Scientist: The target is an XRE-family helix-turn-helix DNA-binding transcriptional regulator from Flavobacterium.

Target sequence: MAVNINNNIKNIRELKNYTQEYVADRLGMTQAGYSKIEKGISKVSLKKLEEIAAVLEVSIQNIIQFESEQYFEKRTKENVSTKSIDYSICQLLKDKIMLLEKLQHKMDLELKTYRDRFGML

Starting minibinder: SSEKEKEKESKKLEKEIEEGLKEFKKFKKKSKKKKPGEGKQYDALEAFLMIAFRLEIYEKASKIGNTKLQKRVLKIAKDIAAEQEKILAQ

Co-folded model of the target and the binder:
């Protein structure tokens, strides 16, 4: 599961019916510069993400964990009584790293086994 | 050609990796100057973003079949995660 922060920003803006020009103006930047952020061409710093979240009227966690209309509906119902989540967003990425390391190790072993059984290729 | 496009993408990803390493080194220097626990949540979120962008590079390297870049950037992501864990333990 990849975290696509830049695309999540775009999806949230579209769901709120804001234009790129409106958001760019609120951020004090050109529309072209903002568009590069949404396309993933420009890297987003934490400070810039905070500014974007404020303009979009969402939390940074909302942007990081965005999943569509179902996510917004669920977060609204949980907003008052279940603000703490069972799992840290930091733990999600640590689990992803561990998964990728296990997959790389498995692939390395499979390649070694293939070479050992079928020759030096 | 597809091979030329993959080589061009590999060079782009290598540049992004080098830029990310500079960013991580600056992050560690700033973290060392802070009192224990100072800016803990903000620094943890900053490390989160650095990890997320490394994993994005990992996926791009995977798509072009560059295993060397995949391993390199995953190692960097693991190092950032270890630093983040130290911050959260404060």
């Amino acid at each position: 599961m990849a975290v696509n922060i830049n695309n999540n920003i775009k999806n949230i803006r579209e769901l709120k019916n804001y234009t790129q020009e409106y958001v760019a103006d609120r951020l004090g930047m050109t529309q072209a510069g903002y568009s590069k952020i949404e396309k993933g061409i420009s890297k987003v710093s934490l400070k810039k993400l905070e500014e974007i979240a404020a303009v979009l009227e969402v939390s940074i966690q909302n942007i990081i964990q965005f999943e569509s209309e179902q996510y917004f509906e669920k977060r609204t119902k949980e907003n008052v009584s279940t603000k703490s989540i069972d799992y840290s967003i930091c733990q999600l990425l640590k689990d992803k790293i561990m998964l990728l390391e296990k997959l790389q190790h498995k692939m390395d072993l499979e390649l070694k086994t293939y070479r050992d059984r079928f020759g030096m290729l | 050609s597809s091979e030329k496009e993959k080589e061009k993408e590999s060079k782009k990803l290598e540049k992004e990796i080098e830029e990310g390493l500079k960013e991580f080194k600056k992050f560690k220097k700033k973290s060392k100057k802070k009192k224990p626990g100072e800016g803990k949540q903000y620094d943890a979120l900053e490390a989160f973003l650095m990890i997320a962008f490394r994993l994005e590079i990992y996926e791009k390297a995977s798509k072009i079949g560059n295993t060397k870049l995949q391993k390199r950037v995953l190692k960097i992501a693991k190092d950032i995660a270890a630093e983040q864990e130290k911050i959260l333990a404060q």

All structures and binding outcomes here are computed estimates, with no experimental test behind them.

The first trial changes the binder's tyrosine 42 to arginine, phenylalanine 53 to histidine and glutamine 84 to isoleucine. What happens?

Colleague: The combination is computed to be unfavorable. On binder helix 2, Tyr42 originally rests against target Leu46 and Glu50, and Phe53 against target Lys43 and Val44. On helix 3, Gln84 meets target Cys90. The variant has no reliable placement, so the cause is unclear, and the starting design remains the incumbent.

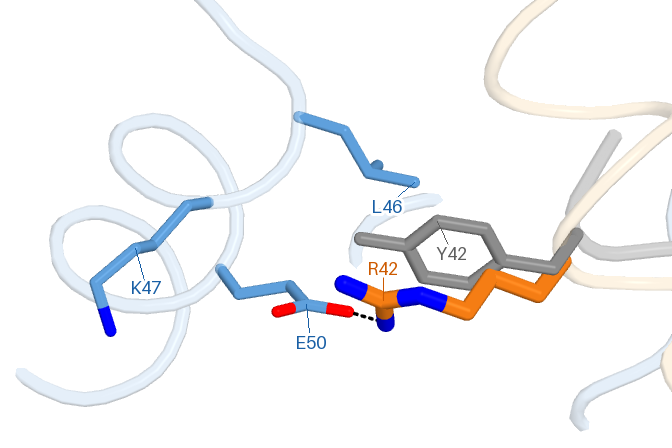
Tyrosine 42 to arginine, with the old side chain gray, the new one orange, and target Leu46, Lys47 and Glu50 blue. Throughout, dashed lines are the polar contacts of just the one model drawn; the text follows the consensus of the predictions, so the two can differ.

Scientist: What about tyrosine 42 to proline, glutamate 46 to aspartate and glutamine 70 to leucine?

Colleague: The calculation disfavors them. Binder Glu46 and Gln70 only graze target Leu46 and Gln104, respectively. Proline may disturb helix 2 while removing the tyrosine's contacts, though the new pose is too uncertain to tell.

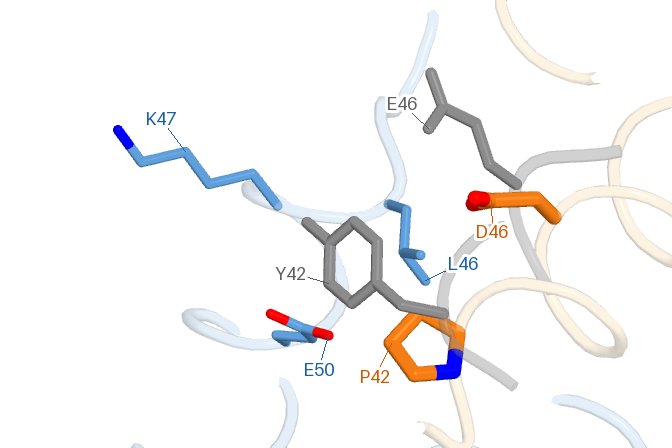
Tyrosine 42 to proline and glutamate 46 to aspartate, near target Leu46, Lys47 and Glu50.

Scientist: And alanine 52 to glycine with leucine 55 to methionine, both on helix 2?

Colleague: That pair is computed to be unfavorable. Binder Ala52 brushes target Ile5 and Leu93, while Leu55 lies against target Lys96 and Ile97. No dependable pose emerges, but added flexibility in backbone and side chain could loosen this patch.

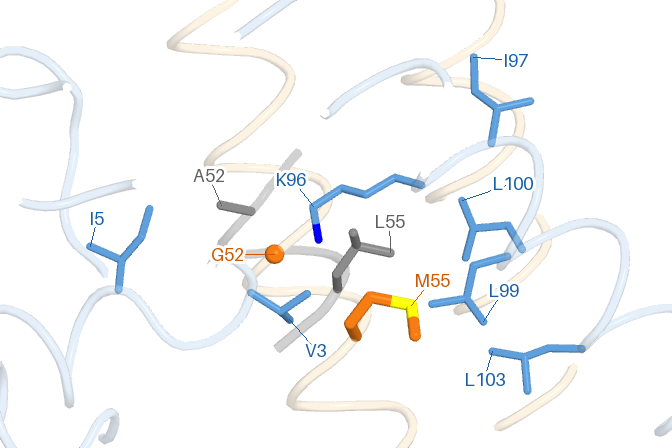
Leucine 55 to methionine and alanine 52 to glycine, with target Val3, Ile5, Lys96 and Ile97.

Scientist: How do phenylalanine 48 to methionine, alanine 52 to histidine and leucine 88 to phenylalanine fare?

Colleague: They are disfavored by the calculation. Binder Phe48 sits among target Ile64, Ile89, Cys90 and Leu93, whereas the other two make only glancing contacts. Losing the ring from that hydrophobic patch is a plausible cost, although the variant's contacts are unresolved.

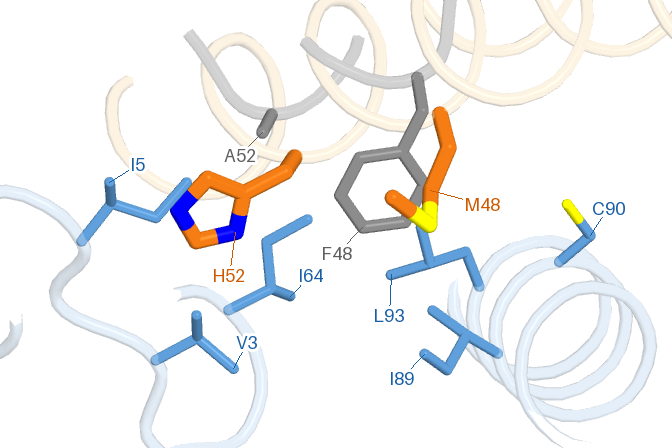
Phenylalanine 48 to methionine and alanine 52 to histidine, with target Ile5, Ile64, Ile89, Cys90 and Leu93.

Scientist: Suppose we take glutamate 59 to aspartate, leucine 74 to aspartate and lysine 78 to glutamate?

Colleague: This trial is computed to be unfavorable. Binder Glu59 and Lys78 form salt bridges with target Lys96 and Glu101, respectively, and binder Leu74 nestles against target Ile97, Leu100 and Glu101. The variant cannot be placed reliably, but two new acids on helix 3 might repel Glu101.

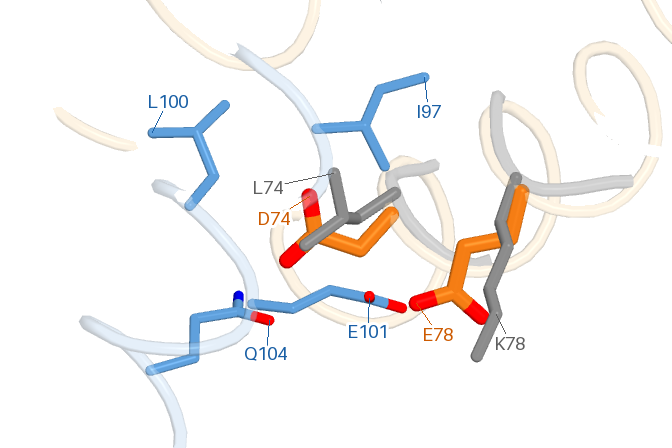
Leucine 74 to aspartate and lysine 78 to glutamate, overlaid on the incumbent's pose beside target Ile97, Leu100 and Glu101.

Scientist: What of leucine 49 to alanine with leucine 55 to glutamate?

Colleague: The calculation disfavors the pair. Binder Leu49 touches the target's Leu46 and Leu49. Alanine offers less nonpolar surface, and glutamate would bring charge near target Ile97. Either could hurt, though there is no trustworthy pose to check.

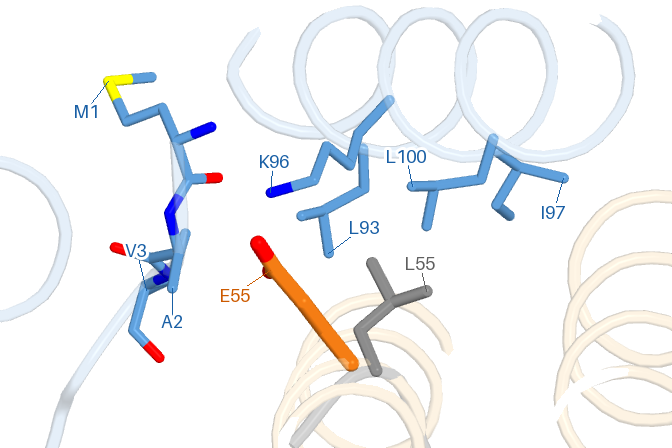
Leucine 55 to glutamate, overlaid on the incumbent's pose near target Leu93, Lys96, Ile97 and Leu100.

Scientist: And phenylalanine 48 to arginine with alanine 81 to methionine?

Colleague: These are computed to be unfavorable too. Binder Ala81 lightly touches target Lys94 and Ile97. The new arrangement is uncertain, but burying arginine's charge in the hydrophobic site of binder Phe48 would probably be costly.

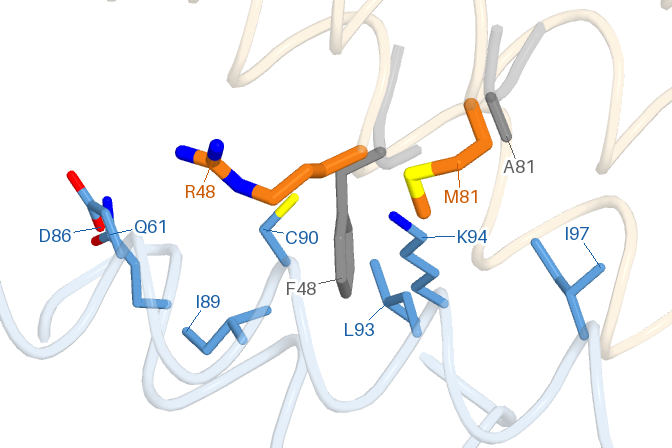
Phenylalanine 48 to arginine and alanine 81 to methionine, with target Ile89, Cys90, Leu93, Lys94 and Ile97.

Scientist: What comes of leucine 45 to isoleucine and phenylalanine 53 to tyrosine?

Colleague: The calculation favors this variant, which becomes the incumbent. Binder Ile45 keeps the contact with target Leu46. Tyr53 still lies against target Lys43 and Val44, and adds hydrogen bonds to Asn6 and the Val44 backbone. Binder Phe48 and Leu49 also reach target Val3 and Ile5, respectively, while binder Tyr58 loses its hydrogen bond to target Gln104. The added hydroxyl may explain the gain, but neither mutation is tested alone.

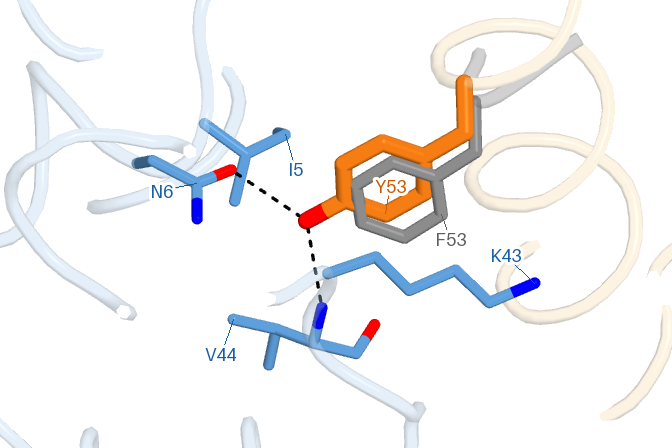
Phenylalanine 53 to tyrosine, with target Ile5, Asn6, Lys43 and Val44.

Scientist: From there, what about tyrosine 53 to valine, leucine 55 to threonine and alanine 77 to tryptophan?

Colleague: That is computed to be strongly unfavorable. Valine cannot make the tyrosine's side-chain hydrogen bonds, threonine offers target Lys96 less surface, and tryptophan may crowd target Ile97 where alanine fits. Without a credible pose, these remain inferences.

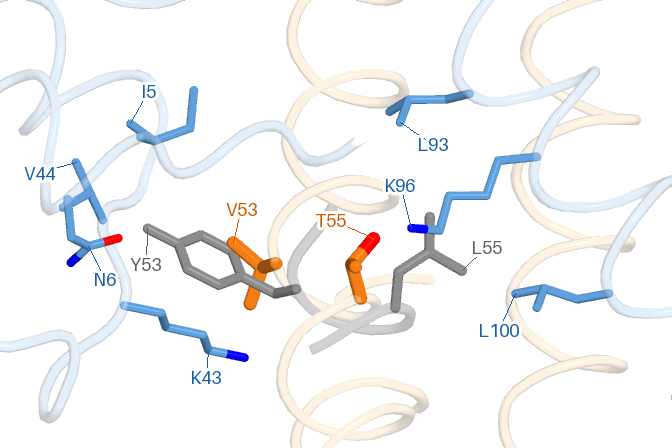
Leucine 55 to threonine and tyrosine 53 to valine, overlaid on the incumbent's pose with target Asn6, Lys43, Val44 and Lys96.

Scientist: And glutamate 59 to arginine, leucine 74 to serine and leucine 88 to phenylalanine?

Colleague: The calculation strongly disfavors them. Binder Glu59 now only skims target Lys96, and Leu88 rests on target Tyr87 and Cys90. The variant's placement is unresolved, but arginine could repel Lys96, and serine would probably leave target Ile97 and Leu100 poorly covered.

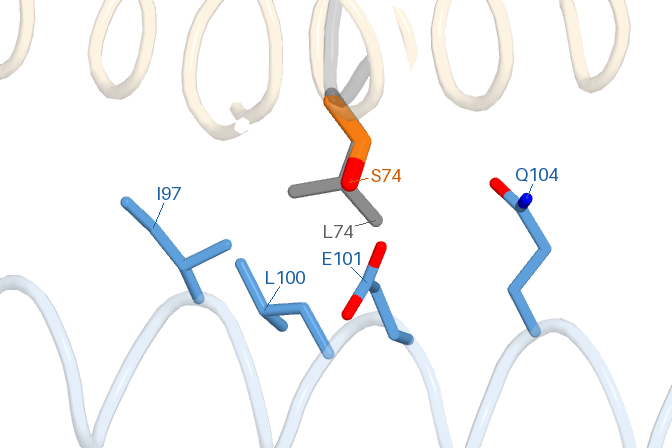
Leucine 74 to serine, overlaid on the incumbent's pose beside target Ile97, Leu100, Glu101 and Gln104.

Scientist: How about tyrosine 42 to alanine, leucine 49 to phenylalanine and leucine 88 to asparagine?

Colleague: This set is also computed to be strongly unfavorable. Binder Leu49 fits among target Ile5, Leu46 and Leu49, where a ring may be too bulky. The other mutations remove nonpolar surface, and no reliable pose separates these explanations.

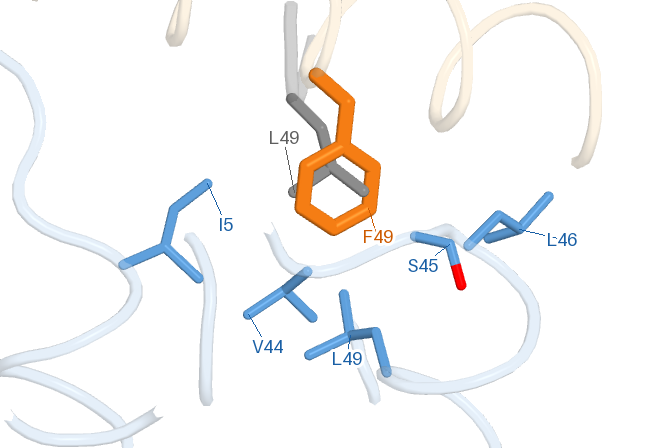
Leucine 49 to phenylalanine, with target Ile5, Val44, Ser45, Leu46 and Leu49.

Scientist: What happens with lysine 30 to glutamate and tyrosine 42 to arginine?

Colleague: The pair is favored by the calculation, and both carry forward. Binder Arg42 keeps contact with target Leu46 and adds a salt bridge to Glu50, though binder Tyr53 no longer rests against target Val44. Position 30, on binder helix 1, has no lasting target contact either way. Arginine's long stem and charged tip seem suited here, suggesting that its companions were the trouble in the first trial.

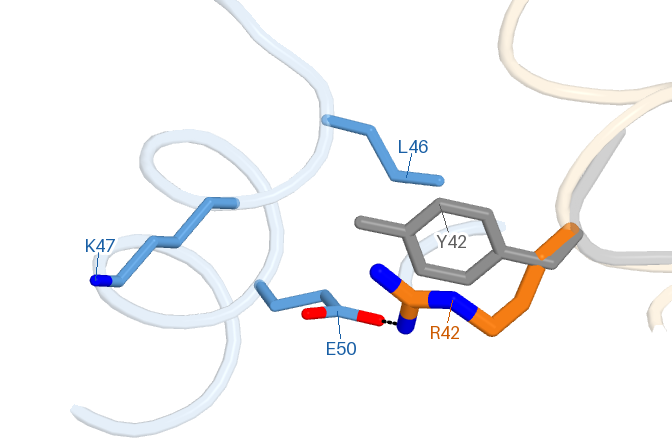
Tyrosine 42 to arginine, beside target Leu46, Lys47 and Glu50.

Scientist: And alanine 52 to asparagine, threonine 67 to glutamine and glutamate 83 to phenylalanine?

Colleague: Together they are computed to be favorable and join the incumbent. Where alanine made only light contact, binder Asn52 meets target Ala2 and Val3 and hydrogen-bonds to the Val3 backbone. That may be the main benefit, since binder Gln67 just grazes target Met107 and Phe83 has no steady partner.

Elsewhere, binder Glu23 regains its starting salt bridge to target Lys43, and binder Glu46 and Leu55 settle against target Leu46 and Ala2, respectively. Binder Leu49 loses target Ile5, and Tyr53 loses its hydrogen bond to target Asn6.

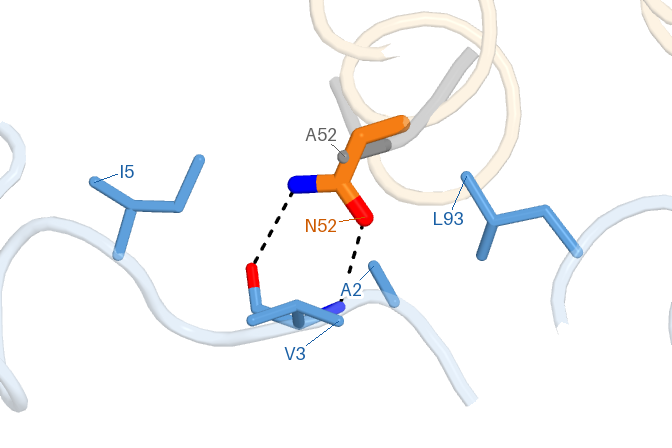
Alanine 52 to asparagine, with target Ala2, Val3, Ile5 and Leu93.

Scientist: What about glutamate 23 to leucine and glutamate 59 to leucine?

Colleague: The calculation disfavors that heavily. On binder helix 1, Leu23 gives up the salt bridge to target Lys43. Binder Leu59 still touches target Met1 but loses glutamate's hydrogen bond to the Ala2 backbone. Removing these polar links probably explains the drop.

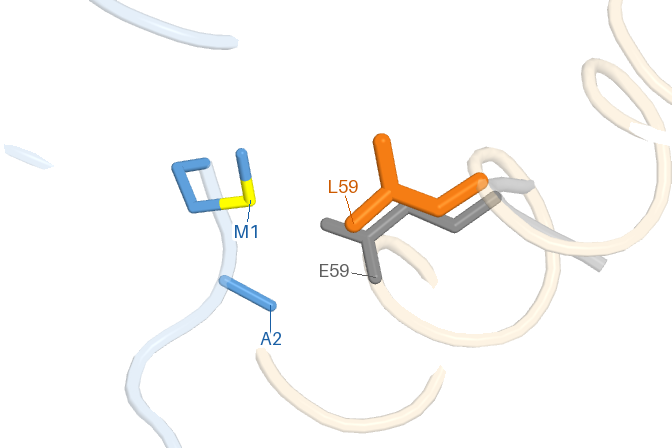
Glutamate 59 to leucine, beside target Met1 and Ala2.

Scientist: And tyrosine 58 to valine with leucine 74 to isoleucine?

Colleague: That trial is computed to be unfavorable. Binder Tyr58 lies against target Met1 and Leu100, whereas valine scarcely reaches Leu100. Binder Ile74 keeps target Leu100 but trades Ile97 and Glu101 for Gln104. Reach and shape appear to matter here, beyond hydrophobicity.

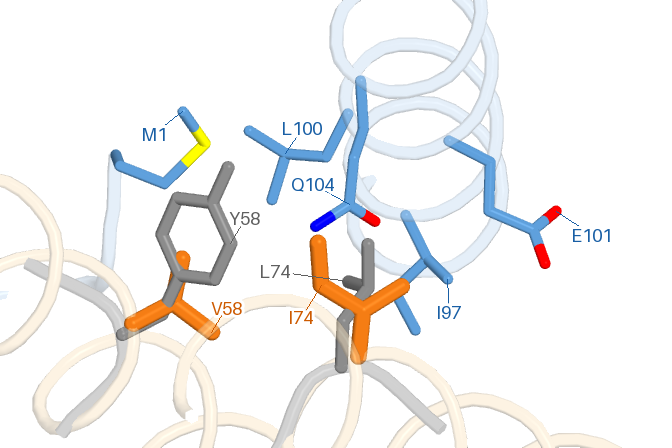
Leucine 74 to isoleucine and tyrosine 58 to valine, with target Met1, Ile97, Leu100, Glu101 and Gln104.

Scientist: How do arginine 54 to leucine, glutamate 56 to asparagine and lysine 60 to arginine fare?

Colleague: The calculation favors these helix 2 mutations, and all are kept. Binder Leu54 makes no steady target contact but removes a positive charge near target Lys43. Whereas Glu56 only brushed target Ala2 and Val3, Asn56 hydrogen-bonds to target Asn4, Asn6 and the Gly40 backbone. Binder Arg60 just skims target Ile41.

Nearby, binder Asn52 shifts its backbone bond from target Val3 to Ile5, Phe48 gains target Ile5, and Leu55 loses target Ala2. Both reduced repulsion and new hydrogen bonds could contribute.

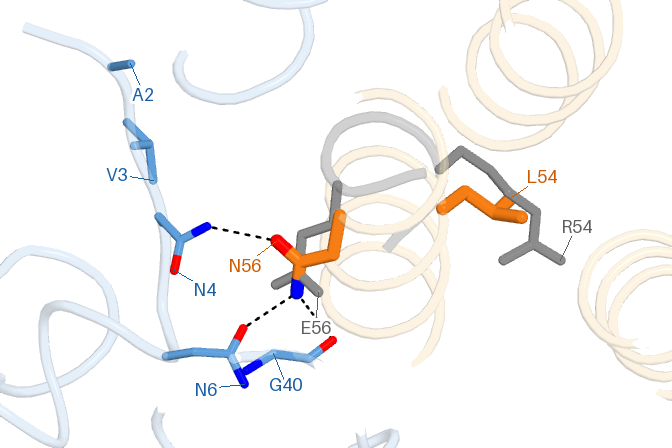
Glutamate 56 to asparagine and arginine 54 to leucine, with target Ala2, Val3, Asn4, Asn6 and Gly40.

Scientist: What of lysine 12 to glutamate and glutamate 23 to aspartate?

Colleague: They are computed to be about neutral, so the incumbent stays. Binder Asp23 preserves the salt bridge to target Lys43 but no longer nestles against it, and binder Glu85 loses contact with target Cys90. Binder position 12 has no steady target partner. Charge may matter more than length at position 23.

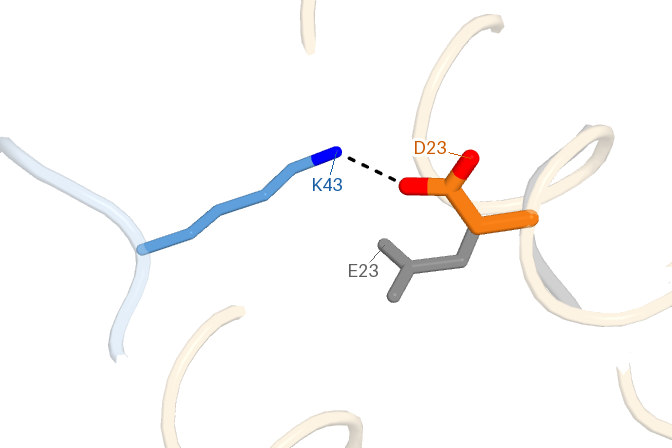
Glutamate 23 to aspartate, beside target Lys43.

Scientist: Which design is best overall?

Colleague: The incumbent from the sixteenth trial, which the calculation strongly favors over the start. It carries Glu30, Arg42, Ile45, Asn52, Tyr53, Leu54, Asn56, Arg60, Gln67 and Phe83, and its interface is confidently predicted.

Final sequence: SSEKEKEKESKKLEKEIEEGLKEFKKFKKESKKKKPGEGKQRDAIEAFLMINYLLNIYERASKIGNQKLQKRVLKIAKDIAAFQEKILAQ

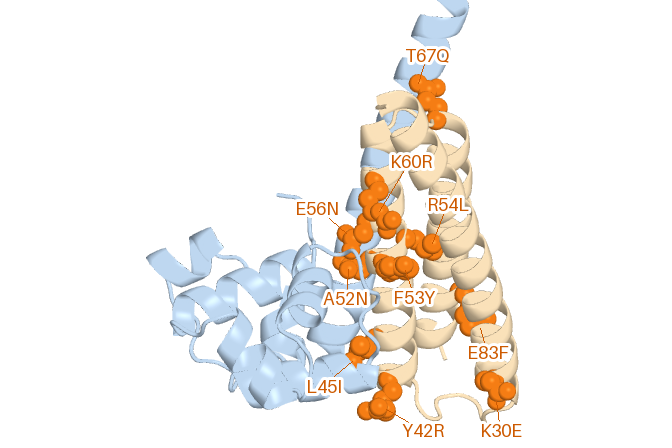
The final complex, with the target pale blue, the binder pale orange and side chains that differ from the start as orange spheres.

Scientist: So what does this target want from a binder?

Colleague: The predictions favor a closely fitted hydrophobic face on helices 2 and 3. Binder Phe48 supplies a ring for target Val3, Ile5, Ile64, Ile89 and Leu93, while binder Ile45 and Leu49 cover target Leu46. Binder Ile51, Leu55, Tyr58, Leu74, the small Ala77 and Leu88 follow the target helix from Asp86 to Gln104.

Around that face, they favor complementary charges: an acid at binder position 23 for target Lys43, and binder Arg42, Lys71, Lys78 and Glu85 for target Glu50, Asp108, Glu101 and Lys94, respectively. Neutral amides at binder positions 52 and 56 suit the hydrogen-bonding groups of target Asn4, Ile5, Asn6 and Gly40, with binder Tyr53 alongside on target Ser42 and Lys43.

The predictions argue against shrinking, charging or crowding the hydrophobic positions, putting proline or glycine in helix 2, and placing positive charge near target Lys43. Since every trial combines mutations, each single-position preference remains an inference.